A helical minibinder against a Helicobacter DapH/DapD/GlmU-related protein

The surface covered by this binder was a stretch of strands and adjoining loops on a DapH/DapD/GlmU-related protein from Helicobacter. Phenylalanines lay across it, with polar and charged residues around them, and the 68-residue binder rested two helices on top. All structures and outcomes here were computed, so every statement about binding is a prediction and none is a measurement.

Target sequence: MGENVFIFENVVLQPFVKIGDNVSILPASIVCHDSYIGDHCFVASGVCINGFVEVRSNCFLGAGSIIKNGVCLGEKSLIGAGCCILKDTNTGSVYRSSDAIRLSKNSWDINL

Starting binder: GSDDLIDLFEEMIPDMPEFIKLFKKRIKKKKKKGEDPKKEIKKFKKNLKDVLDMVLMAIKLIKKEAQQ

Predicted structure:
Amino acid sequence: MGENVFIFENVVLQPFVKIGDNVSILPASIVCHDSYIGDHCFVASGVCINGFVEVRSNCFLGAGSIIKNGVCLGEKSLIGAGCCILKDTNTGSVYRSSDAIRLSKNSWDINL
Amino acid sequence: GSDDLIDLFEEMIPDMPEFIKLFKKRIKKKKKKGEDPKKEIKKFKKNLKDVLDMVLMAIKLIKKEAQQ
């Protein structure tokens, strides 16, 4: 584990995780086995970093985002809240999740 | 579009107060144990600067797109 690392409450670090310098991991995030978090990364609350993920330096991972196993996040990637990243990102990439879709029916209109 | 970048920026902003709040709680616990927080505050300022720089990058992207 590198220097200047802040790990907050209910963070799970699985085996063989490596963490660089100047990393902050906010509560309830999970870093799965064999994953690497590079220097100067910020991991917001409730993030799921699956196994064999490489997060390169200076990435921002927004709250509730999910990084698929084996993905490499290029340096300076900005991952918005709730994003589900299924493929490698290029350096400096910016991602935003879609808004939820409100359906026309209300919950009480559903016949059972 | 510029609306997507504005939404991204707005999503990043709440993480800053949350990060600061969490750190303040940690420092409060440290002081209750009679420990000196100065070294940890110095470390936190470095990590906070990294987050601020990321937020500023998002702002620069919004400005660049608005000038097109």

In the starting model, helix 1 ran from the target's R96, past F60 and F42, to L26 and F8. Helix 2 covered the target's F6, N4, N22 and H40, then returned toward F60. Each step was made on the baseline, meaning the best design so far, and compared with it. Mutations always refer to the binder.

Upon K43F/V51I, the first step, the complex was predicted to form far less readily. Both positions lay in helix 2, where K43 had rested against the target's N4 and F6, and V51 against its F42. The mutant could not be placed reliably, so there were no new contacts to read. Crowding by either bulkier side chain is only a guess.

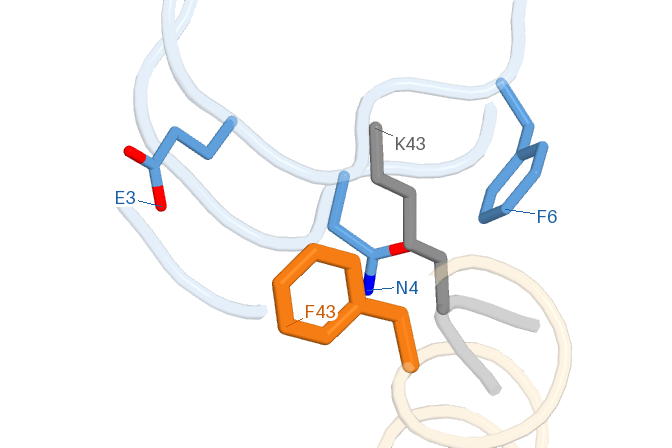
K43F beside the target's E3, N4 and F6, with the old side chain gray, the new one orange and target residues blue. Here and below, any dashes link polar atoms that lie close in one sampled model; only those that persist from model to model count as bonds in the text.

After R26M/L61I, the binder was predicted to bind more loosely. R26, in helix 1, had hydrogen-bonded to the backbone of the target's I7 while lying against F8. Methionine touched the target's F6 and F8 but could not donate that bond. Position 61 in helix 2 grazed the target's V94 either way. The binder's N47 also lost a bond to the target's V23 backbone, so weaker polar anchoring was a plausible cause.

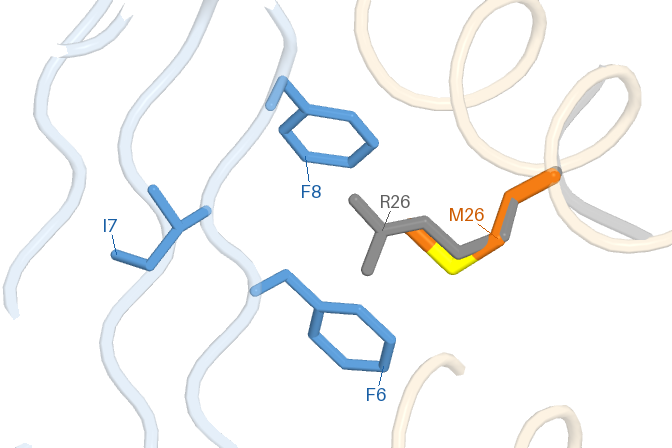
R26M with the target's F6, I7 and F8.

With D7H/F19L, both in helix 1, predicted affinity worsened. Histidine stayed against the target's R96 but gave up the aspartate's salt bridge. F19 had reached the target's F8, S24, L26 and F42, whereas leucine reached only F8 and F42. The smaller side chain seemed to fill this site less well, though the mutations were not separated.

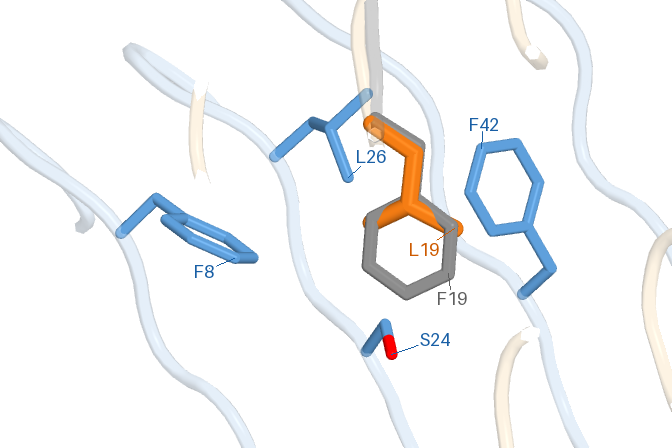
F19L among the target's F8, S24, L26 and F42.

The predicted effect of F19Q was strongly negative, and no dependable binding pose emerged. This single mutation replaced a ring lying between the target's F8, L26 and F42 with a flexible amide. Such greasy neighbors would offer a polar group little in return for shedding its water.

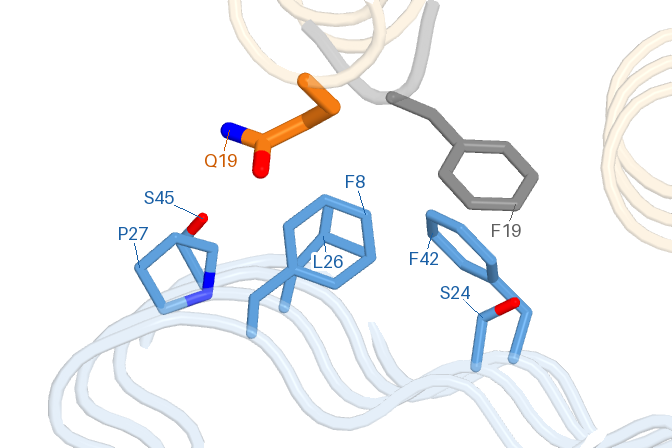
F19Q with the target's F8, S24, L26, P27, F42 and S45.

Upon A58V, the modelled complex formed more readily, and this became the baseline. The alanine in helix 2 had no consistent target contact, while valine just brushed the target's L78. Extra nonpolar surface at the rim may have helped, but the contacts explained little, especially as the binder's D15 lost touch with the target's F60.

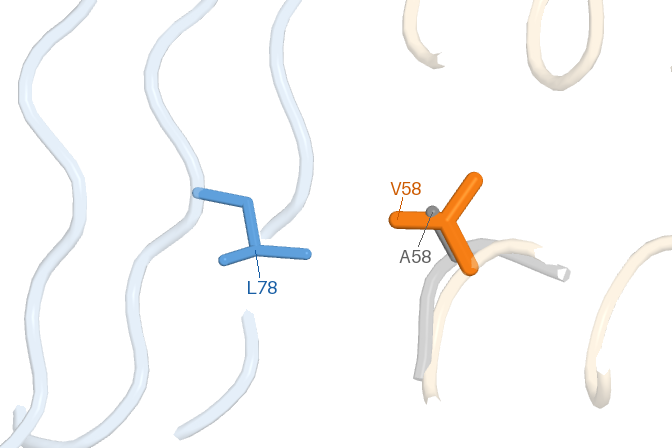
A58V next to the target's L78.

After E18Q/F19H, the binder was expected to bind much more loosely. Glutamine kept E18's hydrogen bond to the target's S45 and lay against L26. Histidine retained F19's neighbors and even bonded to the target's S24, although the binder's L22 slipped off the target's L26. Taken with F19Q, this suggested that position 19 needed hydrophobicity as well as a ring shape, though E18Q may have contributed.

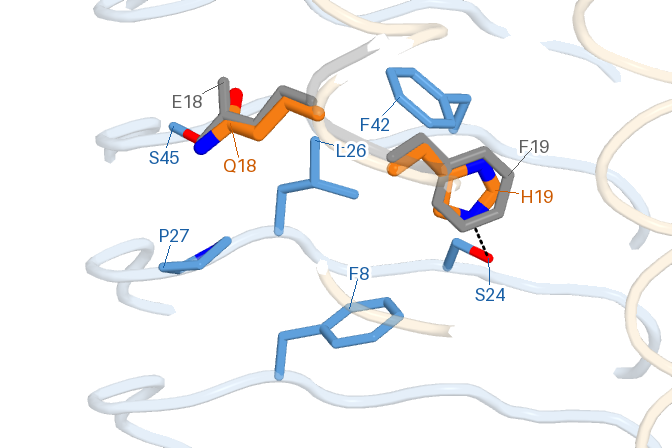
E18Q/F19H with the target's F8, S24, L26, P27, F42 and S45.

With E40V/K43H, predicted affinity fell sharply. Both original helix 2 residues had leaned on the target's F6, and K43 on N4 too. The mutant found no trustworthy placement. This was another failure with a ring at position 43, but again a second mutation could have been responsible.

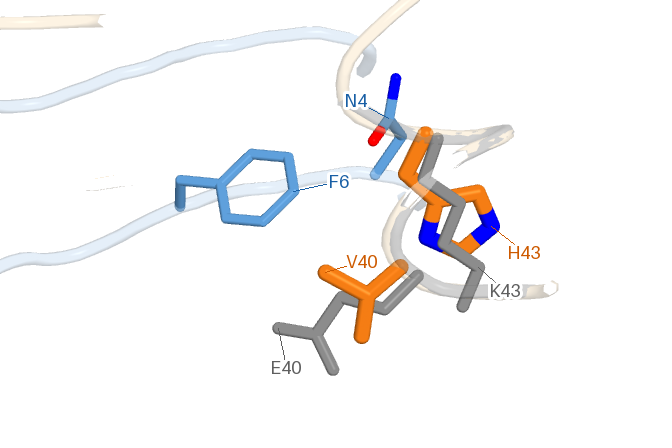
E40V/K43H near the target's N4 and F6.

The computed effect of E40L was negative. Leucine lay against the target's F6 just as glutamate had, so the contacts did not account for the loss. Making a residue hydrophobic because it bordered an aromatic ring brought no benefit here.

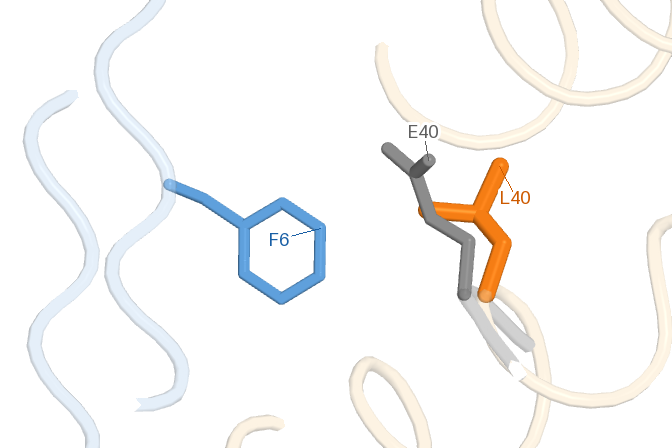
E40L against the target's F6.

Upon D7K/F23Y, the complex was predicted to form less readily. Lysine put a positive charge beside the target's R96, where there had been a salt bridge. Tyrosine kept the helix 1 contact that F23 had made with the target's F6. Repulsion was the more obvious suspect, though the added hydroxyl could not be cleared.

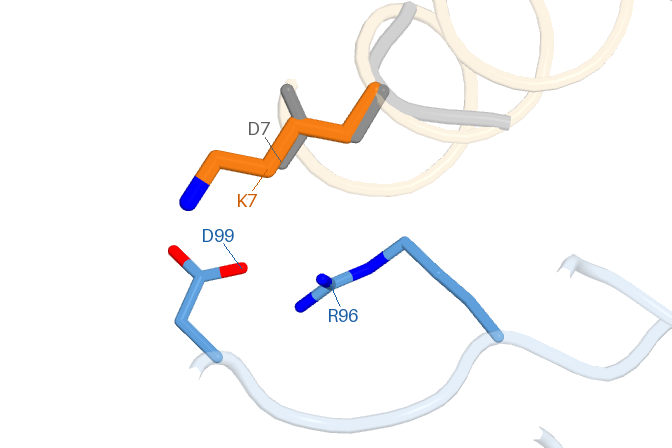
D7K with the target's R96 and D99.

After D7K/N47I, the binder was expected to bind far more loosely. K7 again sat near the target's R96, this time also pairing with its D99. N47, in helix 2, had hydrogen-bonded to the target's S24 and the backbone of N4 and V23. Isoleucine occupied roughly the same spot without those bonds, and the binder's F44 came away from the target's F6. Since the previous step also carried D7K and suffered less, losing the asparagine's bonds probably added to the damage.

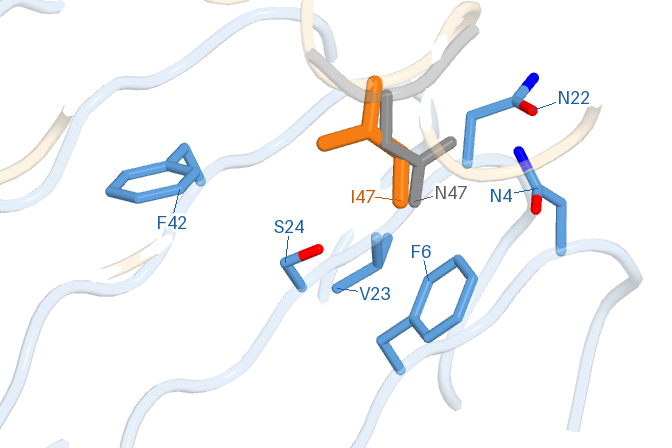
N47I among the target's N4, F6, N22, V23, S24 and F42.

With L5S/L8G, modelled affinity worsened greatly. These helix 1 leucines had only light contacts, L5 with the target's V94 and L8 with its G80 and V94 to R96. Their replacements merely grazed R96, and the binder's D4 and D7 lost their salt bridges to it. Glycine tends to destabilize helices, and removing both leucines may have unsettled this end of the binder.

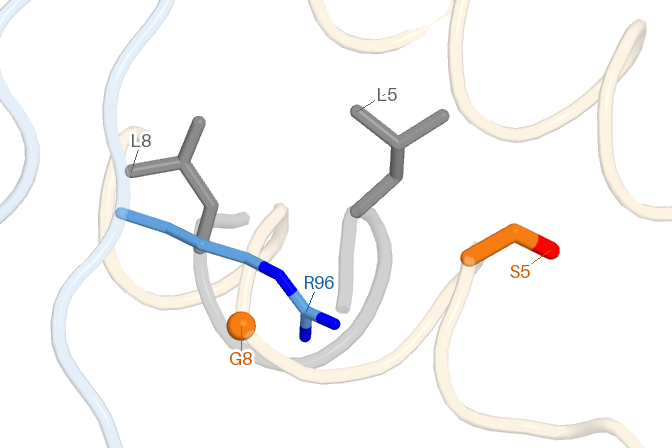
L5S/L8G near the target's R96, with the old binder laid onto the new pose.

The predicted effect of K43N/D50I was positive, and both mutations joined A58V in the baseline. N43 kept the lysine's contacts with the target's N4 and F6 and added a backbone hydrogen bond with N4. I50 gave up the aspartate's bond to the target's H40 but lay against both H40 and N22. A compact amide at 43, broader packing at 50, or both could explain the gain.

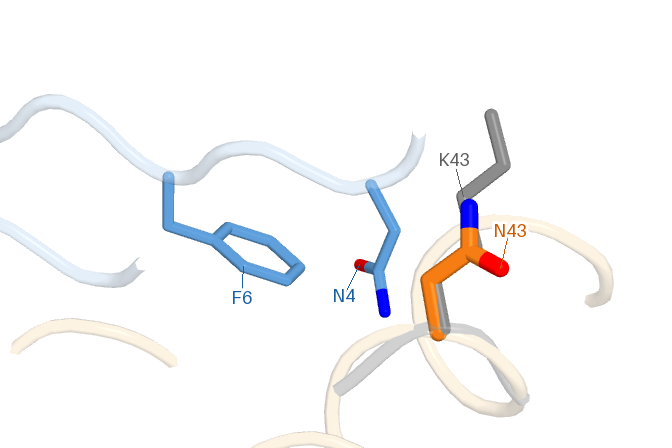
K43N beside the target's N4 and F6.

Upon D7L, the modelled complex formed about as readily, so the mutation was not kept. Leucine still touched the target's R96 without the salt bridge, and the binder's E11 now touched R96 as well. That bridge therefore looked dispensable, at least on this baseline. In hindsight, its loss alone was a weak explanation for the D7H and D7K results.

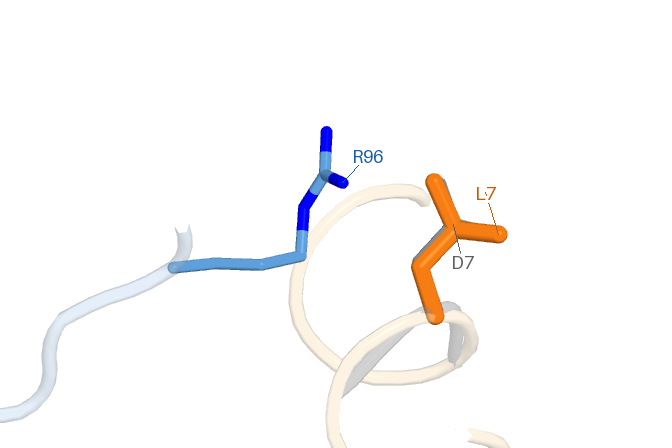
D7L against the target's R96.

After E18D/R26K, the binder was expected to bind more loosely. The shorter aspartate lost the hydrogen bond to the target's S45 and made no lasting contact. Lysine preserved the bond to the target's I7 backbone and touched F6 and F8. Lost reach at 18 was the visible defect, but lysine may also have been an imperfect stand-in for arginine.

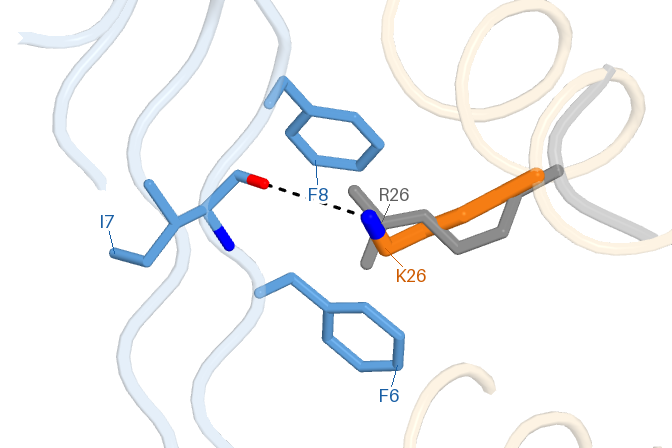
R26K with the target's F6, I7 and F8.

With L8F/E18W, predicted affinity declined. The new phenylalanine settled onto the target's L78, I79, G80 and V94, more closely than leucine had, and tryptophan kept a hydrogen bond to the target's S45. However, the binder's E11 lost both its packing and its backbone hydrogen bond at the target's A81. The added bulk may have displaced an existing contact while making new ones.

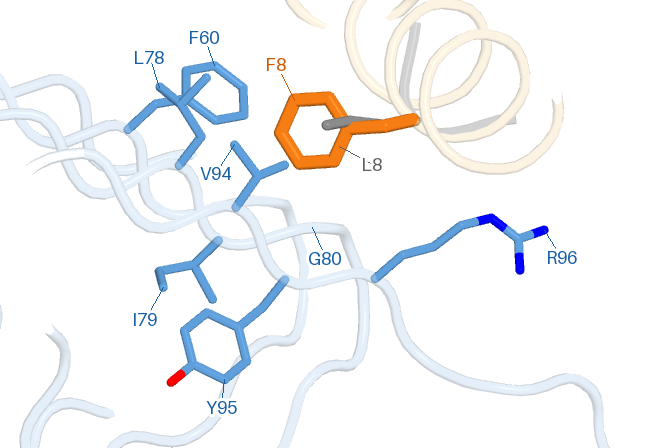
L8F with the target's F60, L78, I79, G80, V94, Y95 and R96.

The computed effect of D3Q/L61M was positive, and the pair entered the baseline. Position 3 in helix 1 had no stable target contact before or after. L61 had none on the preceding baseline either, but methionine reached the target's V94. Its longer, flexible chain offered a reasonable explanation, although removing the charge at position 3 could also have mattered.

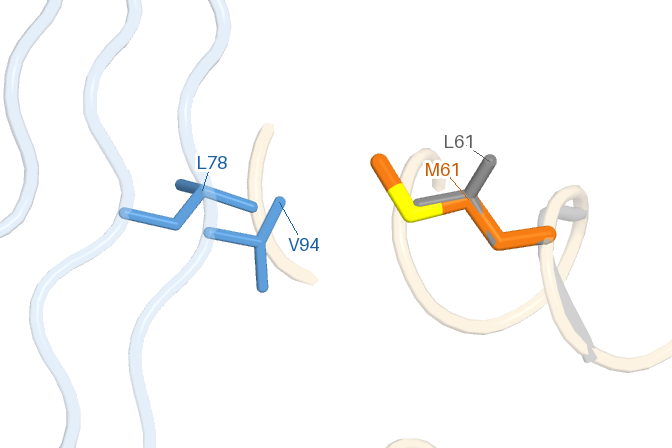
L61M near the target's L78 and V94.

Upon K29R, the complex was predicted to form about as readily, and the baseline stayed unchanged. The helix 1 lysine had made no regular target contact, while arginine formed a salt bridge with the target's E9. Such peripheral pairs compete with water, which may be why it added nothing evident.

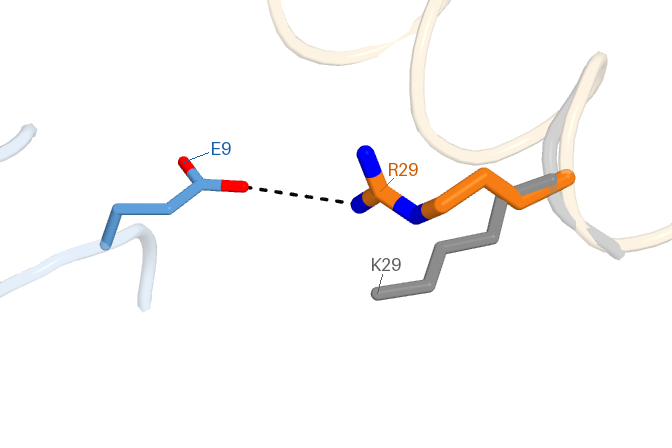
K29R beside the target's E9.

The best design overall carried D3Q/K43N/D50I/A58V/L61M. It had a confidently modelled interface and was predicted to bind far better than the starting binder.

Final binder: GSQDLIDLFEEMIPDMPEFIKLFKKRIKKKKKKGEDPKKEIKNFKKNLKIVLDMVLMVIKMIKKEAQQ

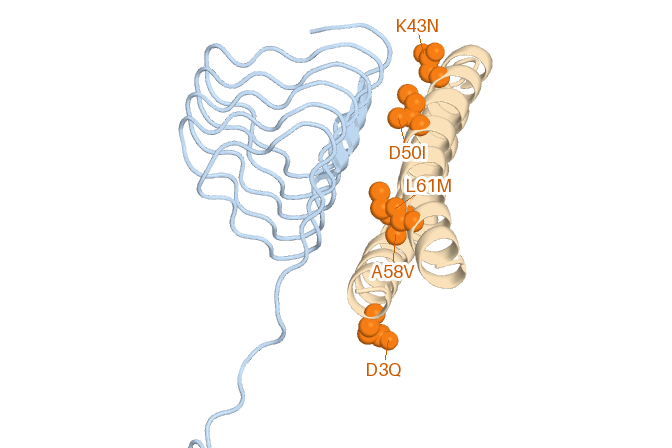
The final complex, with the target pale blue, the binder pale orange and side chains that differ from the start as orange spheres.

For this target, the predictions favored a large hydrophobic ring at binder position 19, set between the target's F8, L26 and F42. They also favored keeping the binder's polar anchors: N47 at the target's N4, V23 and S24, R26 at its I7 backbone and E11 at its A81. The binder's F23, E40 and F44 covered the target's F6, while M12, V51 and M54 covered its F60. Gains came with a small amide at binder position 43 and nonpolar side chains at 50, 58 and 61, though only A58V was tested alone.

The predictions argued against smaller or polar residues at binder position 19 and leucine at 40. More tentatively, since these came in pairs, they disfavored rings at 43, a hydrophobic residue at 47, a shorter side chain at 18, stripping the leucines at 5 and 8, and a positive charge facing the target's R96. Neither the salt bridge at position 7 nor a new one at 29 made an appreciable predicted difference.